Engineer: The target is a viral A-type inclusion protein from Chitinophagaceae, possibly a single domain of it: MIKTIASLAVISMMVLACNNAQDNAAERKDGYSTAPKTETDSLYHQVMDGHDVGMAKMGALKKYNGVVQSKIDSTQKLPAAKQDKAYLQEVMTLQQQLINAEKGMNEWMEGFNLDSASGPTASISYLKSELQKVTIVRDNILNSLSKADSLLKK

The starting design is a 65-residue minibinder: MREEVREALEIVRAYVAREKRRNPRDVGPLEFMEEAIERSDDEDEGLYWYEQFLAYKERRERRAA

Modelled complex:
């Protein structure tokens, strides 16, 4: 009787263990937890959502920085009388916006450190502050790309 | 998946798994870059994200020191 009960328990545990591979694959598909359990977890998720939206666009920033430099170089190679000065000024202004947007994300990521806040109250306060910062970073990226789309796709 | 991107992904996966065990609430950017490498369509995109990962990892490790 005792040996029979122990055998059934061992078999049940082995069945549960076989499902771990699916859990690991699902975890890898979700870059982070989407089911927050505390106020700190909820704020962290919001901060990471702002980060992720901006980071997904960093490749576009890099591509537009290349395009902008090419437009500046091509325009500046023309004789002064043939240069479109208004366009050149707009493209140079856009170049600075794209550079600053990329720098903003990189600097935010380098400075973001939840471990710098000790305990739940400090963590909540820190994350609220960081949410405001990363929202500005995200918006600067999106706005610079919108301007790039308008100015450079003509 | 290209060989260079596959090797990069293996390095990133090992690091992210280790960091999740140490600091599970501070791995969001690492997990994003891991996923970006996994989903890249070409070698240039995959290596771009690997470069972003390496720069962030270096900066992150200076904080821990």
């Amino acid at each position: 009787m005792i040996k029979t009960i122990a055998s059934l328990a061992v078999i049940s545990m082995m069945v549960l263990a076989c499902n771990n591979a699916q859990d690991n694959a699902a975890e890898r598909k979700d870059g982070y937890s989407t089911a927050p359990k505390t106020e700190t977890d909820s704020l962290y998720h919001q901060v990471m959502d702002g980060h992720d939206v901006g980071m997904a666009k960093m490749g576009a920033l890099k591509k537009y920085n290349g395009v902008v430099q090419s437009k500046i170089d091509s325009t500046q190679k023309l004789p002064a009388a043939k240069q479109d000065k208004a366009y050149l000024q707009e493209v140079m202004t856009l170049q600075q916006q794209l550079i600053n947007a990329e720098k903003g994300m990189n600097e935010w990521m380098e400075g973001f450190n939840l471990d710098s806040a000790s305990g739940p109250t400090a963590s909540i306060s820190y994350l609220k502050s960081e949410l405001q910062k990363v929202t500005i970073v995200r918006d600067n990226i999106l706005n610079s790309l919108s301007k790039a789309d308008s100015l450079l796709k003509k | 998946m290209r060989e260079e991107v596959r090797e990069a992904l293996e390095i990133v996966r090992a690091y992210v798994a280790r960091e999740k065990r140490r600091n599970p609430r501070d791995v969001g950017p690492l997990e994003f870059m891991e996923e970006a490498i996994e989903r890249s369509d070409d070698e240039d995109e995959g290596l771009y994200w690997y470069e972003q990962f390496l720069a962030y990892k270096e900066r992150r490790e200076r904080r821990a020191a």

Where does it sit?

Analyst: On a mostly helical face, where target M48, M55, M58 and M109 offer nonpolar surface, bordered by a loop at F112 and N113. The binder brings its second and third helices and the loop before them. Every structure and outcome here is a computed prediction, with no assay behind it.

Engineer: Each round builds on the reference, the best design so far. First is P29T, in the binder's second helix, where proline rests against target M48 and H51.

Analyst: It is predicted to weaken binding sharply, and no reliable pose emerges. Proline may both fit that surface and steady the start of the helix.

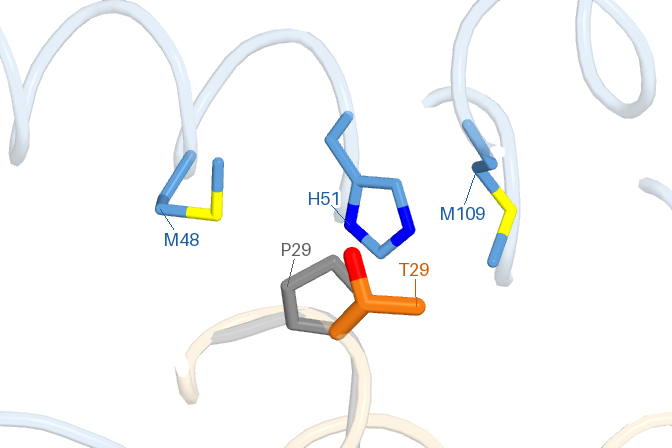
P29T overlaid on the earlier pose near target M48, H51 and M109, with the old side chain gray, the new one orange and target residues blue. Each close-up shows one of several predicted models, with close polar atoms joined by dashes; the text follows the consensus of the predictions, so the two can differ.

Engineer: What about E35N, where the glutamate only grazes target K29?

Analyst: The score is essentially unchanged, so the reference stays. Asparagine makes no lasting contact, suggesting a peripheral position.

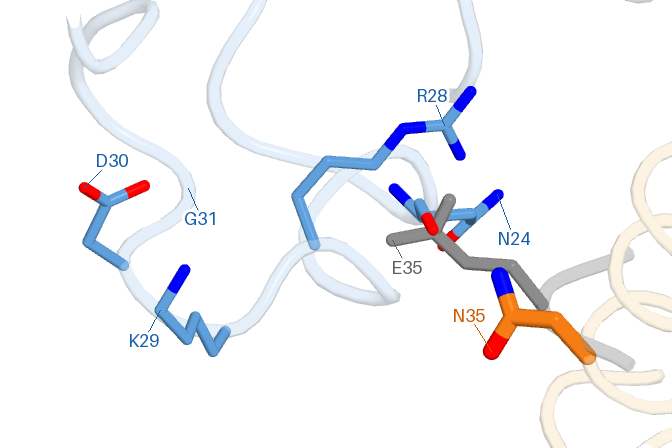
E35N near target R28, K29 and D30.

Engineer: And F32L? That second-helix ring lies against target H51, D52, M55 and A56.

Analyst: Far inferior by the score, with no dependable placement. Leucine is hydrophobic too, but probably cannot cover the same area.

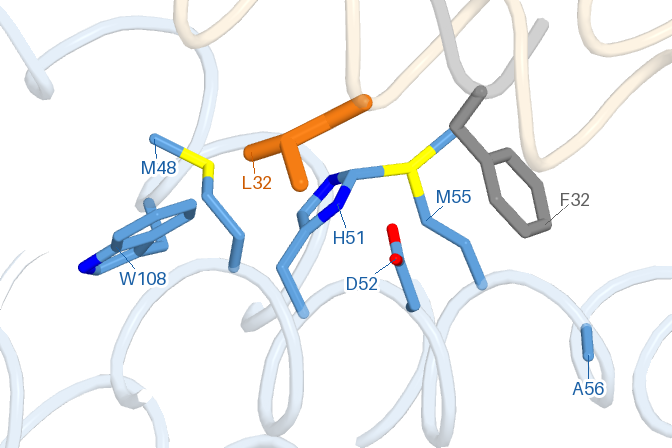
F32L near target H51, D52, M55 and A56.

Engineer: P29H puts histidine in place of the proline against target M48 and H51.

Analyst: That is predicted to diminish binding. Histidine keeps both neighbours, hydrogen-bonds to target H51 and reaches W108, M109 and F112. The extra contacts apparently do not make up for proline's shape or rigidity.

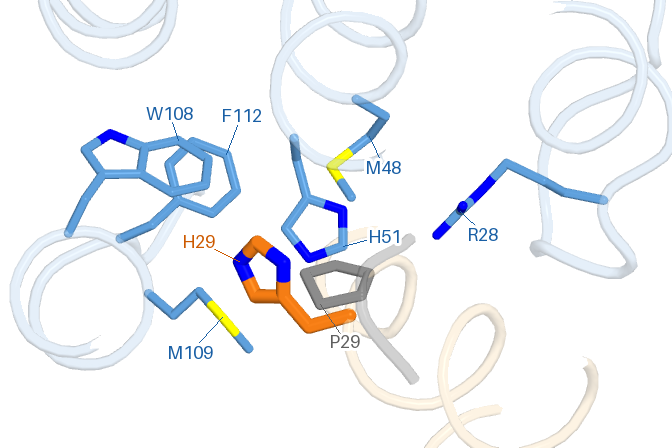
P29H near target M48, H51, W108, M109 and F112.

Engineer: How does F32S fare, replacing the ring that spans target H51, D52, M55 and A56?

Analyst: Predicted binding weakens greatly. Serine hydrogen-bonds to target D52 and still touches M55, but the pose shifts and binder Y48 loses its hold on the target's M58 backbone and G59. The ring seems to seat the wider interface.

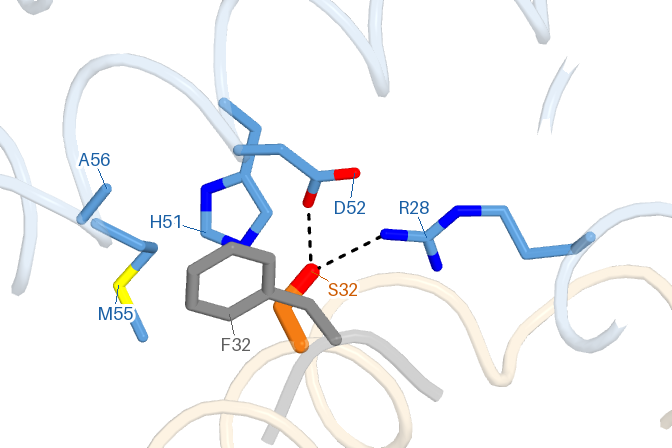
F32S near target H51, D52, M55 and A56.

Engineer: Next is R25A/P29Y. The loop arginine leans on target L114, the proline on M48 and H51.

Analyst: The pair is much inferior by the score and yields no trustworthy pose. Losing proline could suffice, given earlier rounds, but the two effects cannot be separated.

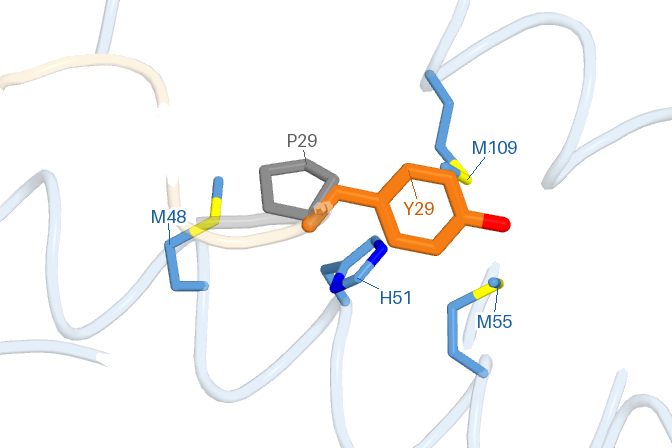
P29Y overlaid on the earlier pose near target M48, H51, M55 and M109.

Engineer: Y48F is in the third helix. The tyrosine lies along target M58, G59 and K62 and hydrogen-bonds to the M58 backbone.

Analyst: This is predicted to strengthen binding and becomes the reference. Phenylalanine keeps those neighbours without the hydrogen bond. Perhaps the hydroxyl cost more to strip of water than its bond repaid.

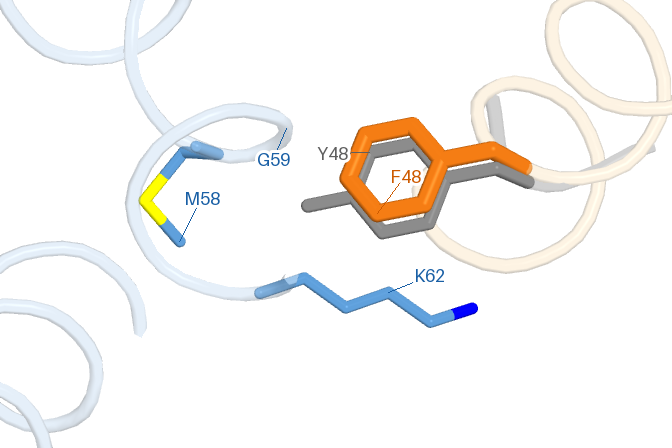
Y48F near target M58, G59 and K62.

Engineer: R25I? The arginine now touches target L114 and makes a backbone hydrogen bond to Y44.

Analyst: A large drop in predicted binding follows. Isoleucine still meets target L114, but the Y44 bond is gone. Its branched shape may suit this loop poorly.

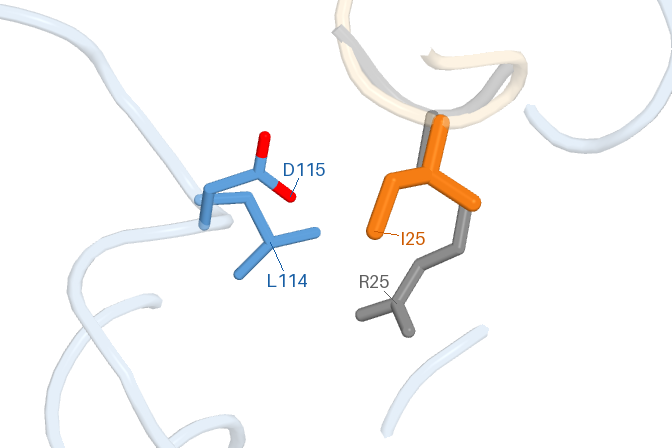
R25I near target L114 and D115, with the old binder overlaid on the new pose.

Engineer: F32I puts isoleucine where the ring meets target H51, D52, M55 and A56.

Analyst: It is heavily inferior by the score, and its placement is uncertain. As with leucine, hydrophobicity alone seems insufficient.

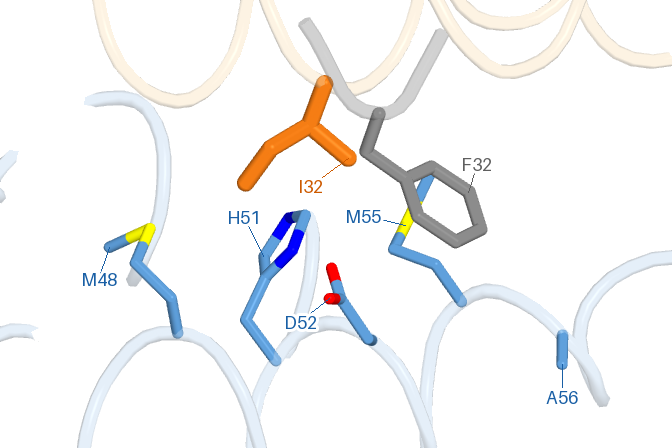
F32I near target H51, D52, M55 and A56.

Engineer: And F32Q, against that same target patch?

Analyst: Glutamine is predicted to diminish binding severely, again without a credible pose. A flexible polar chain is probably a poor stand-in for a broad, flat ring.

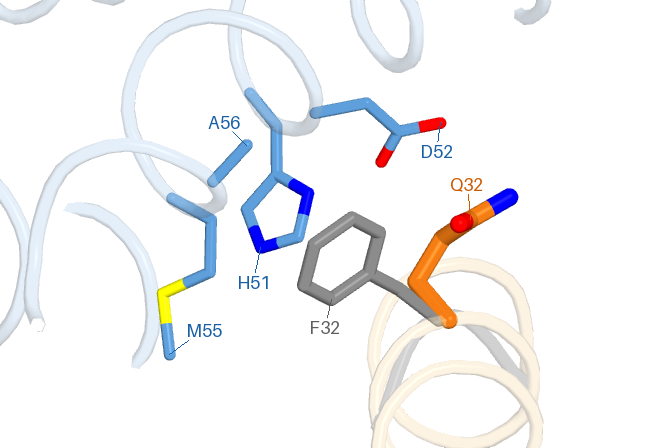
F32Q overlaid on the earlier pose near target H51, D52, M55 and A56.

Engineer: What does R25P do, given the arginine's contacts with target L114 and Y44?

Analyst: It scores about level and is not kept. Proline has no stable target contact, but the pose shifts: binder P24 meets target L114, binder D26 hydrogen-bonds to Y44, and binder R22 forms a salt bridge with D115. These may compensate in a way isoleucine did not allow.

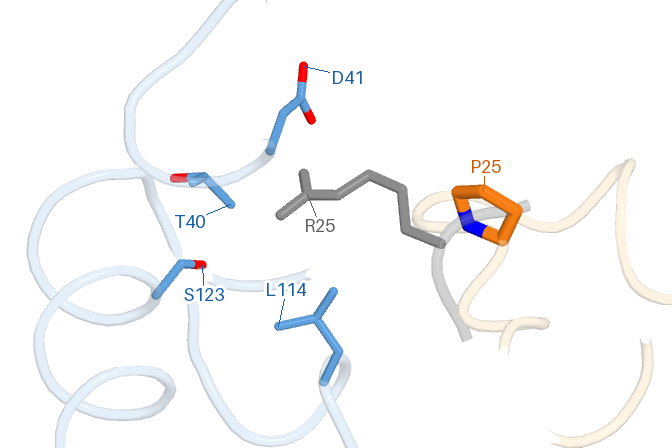
R25P near target T40, D41 and L114.

Engineer: Now D26N/E35G. The loop aspartate sits near target D115, also negative, while the glutamate has no persistent contact.

Analyst: Together they are predicted to boost binding, and both enter the reference. N26 hydrogen-bonds to target N113, D115 and the L114 backbone, while G35 just brushes target K29. Binder R63 gains a bond to the target's E110 backbone, and binder R25 loses its Y44 bond. Relief of charge repulsion is plausible, though neither substitution is tested alone.

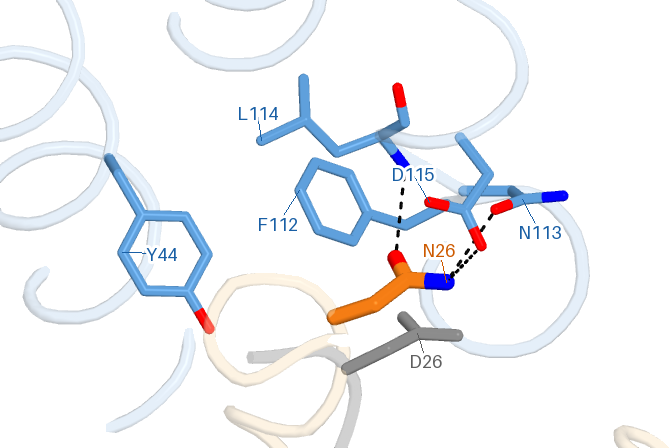
D26N near target N113, L114 and D115.

Engineer: R25H/P29Q follows. The arginine now forms a salt bridge with target D41 and touches L114, and the proline meets M48, H51 and M109.

Analyst: By the score, it is far inferior. H25 only skims target Y44 and L114, without the salt bridge, and Q29 keeps H51 and M109 but loses M48. Either loss could matter.

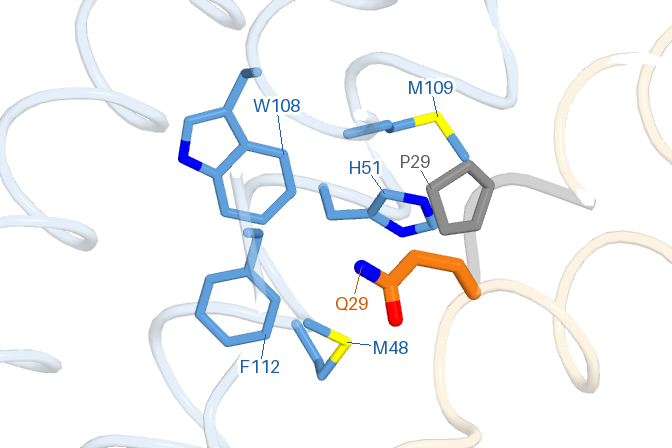
P29Q near target M48, H51 and M109.

Engineer: What of R39Y/Y56M? The second-helix arginine hardly reaches target K29, and the third-helix tyrosine rests on M109.

Analyst: Predicted binding falls steeply, and no pose is well supported. Losing the ring against target M109 may be responsible, but the pairing leaves that open.

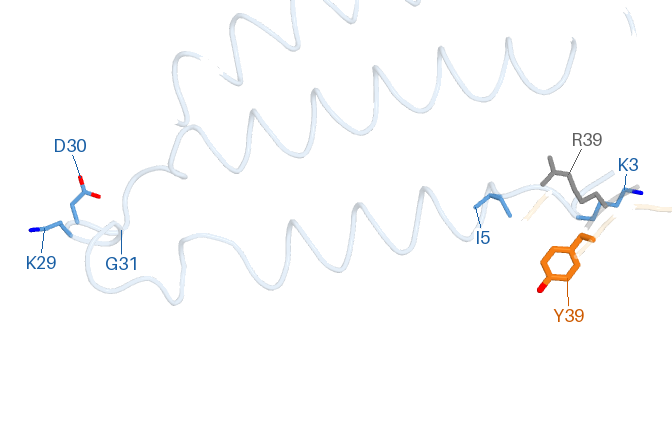
R39Y near target K29, D30 and G31.

Engineer: F48E replaces the ring along target M58, G59 and K62.

Analyst: It is predicted to weaken binding. Glutamate holds no consistent contact, even with positive target K62 nearby. This spot seems to want nonpolar surface more than a complementary charge.

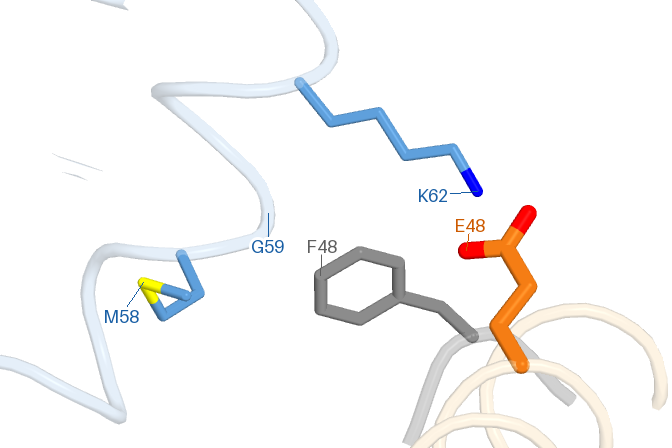
F48E near target M58, G59 and K62.

Engineer: And N26M, where asparagine hydrogen-bonds to target N113, D115 and the L114 backbone?

Analyst: There is no real change by the score, so asparagine stays. Methionine lies against target F112, N113 and L114, while binder N23 loses its bond to D115 and binder P29 its contact with M109. Packing can apparently replace the hydrogen bonds, and both residues avoid a negative charge.

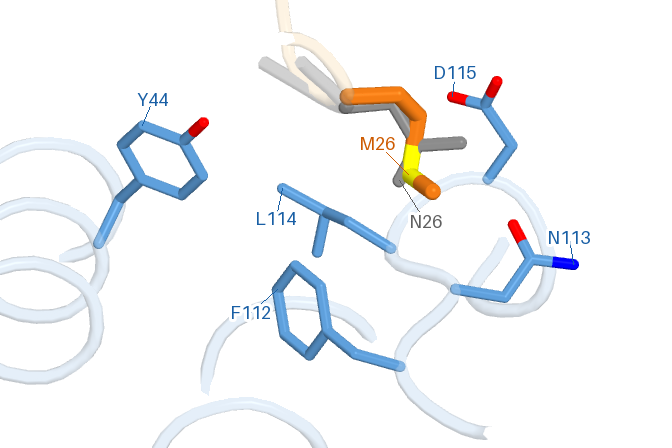
N26M near target F112, N113, L114 and D115.

Engineer: R63F? This third-helix arginine hydrogen-bonds to the backbone of target E110 and F112 and touches N113.

Analyst: Predicted binding holds roughly steady, and the reference stands. Phenylalanine rests on target E110 instead, so those bonds look replaceable.

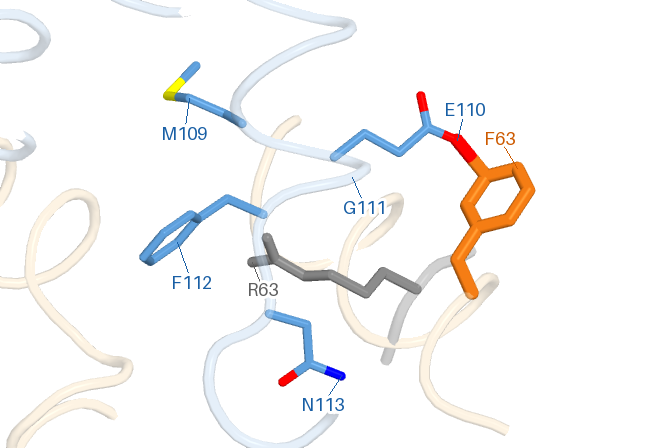
R63F near target E110, F112 and N113.

Engineer: G28D is in the second helix, where glycine makes a backbone hydrogen bond to target Y44.

Analyst: It is predicted to diminish binding drastically, leaving no convincing pose. There may be no room for a side chain, or for a charge, at such a close approach.

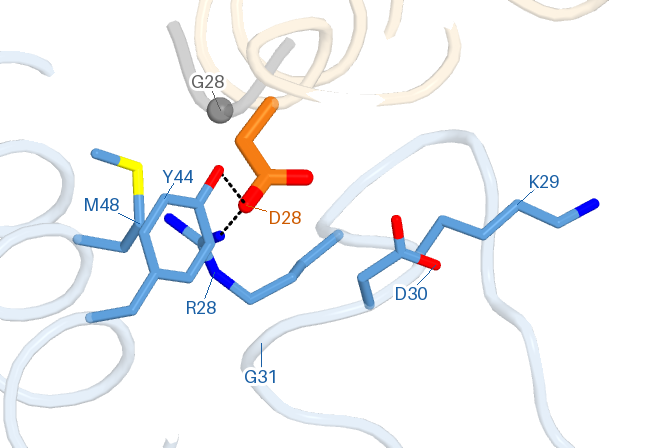
G28D near target Y44 and M48.

Engineer: Which design comes out best overall?

Analyst: The one carrying D26N/E35G/Y48F, far superior to the start by the score and with a confidently predicted interface: MREEVREALEIVRAYVAREKRRNPRNVGPLEFMEGAIERSDDEDEGLFWYEQFLAYKERRERRAA

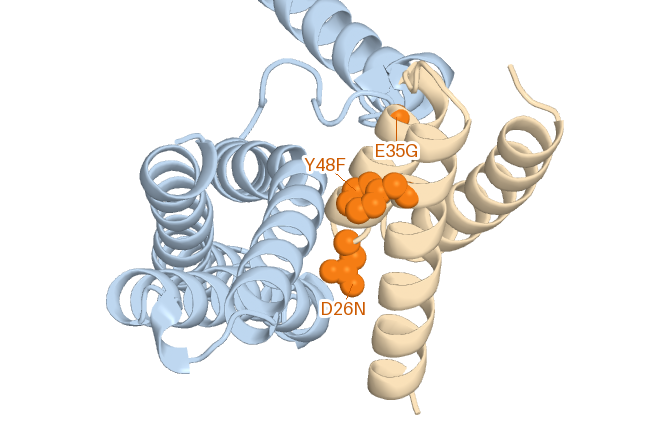
The final complex, with the target pale blue, the binder pale orange and side chains that differ from the start as orange spheres.

Engineer: So what does this target want from a binder?

Analyst: The predictions favor a closely fitted, largely nonpolar centre: binder G28 at target Y44, binder P29 against M48, H51 and M109, and binder F32 across H51, D52, M55 and A56. Every replacement tried at these positions scores lower. At binder position 48, phenylalanine along target M58, G59 and K62 is preferred to tyrosine or glutamate. Binder M33 and W49 cover target M55, and binder Y56 covers M109, though none is tested alone.

The edges look more forgiving. Binder position 26 takes neutral asparagine or methionine, 63 takes arginine or phenylalanine, and 35 makes little contact. Position 25 favors arginine, with proline tolerated through a shifted pose. The predictions argue against isoleucine there, against giving up the central glycine, proline or rings for extra polar contacts, and probably against a negative charge beside target D115.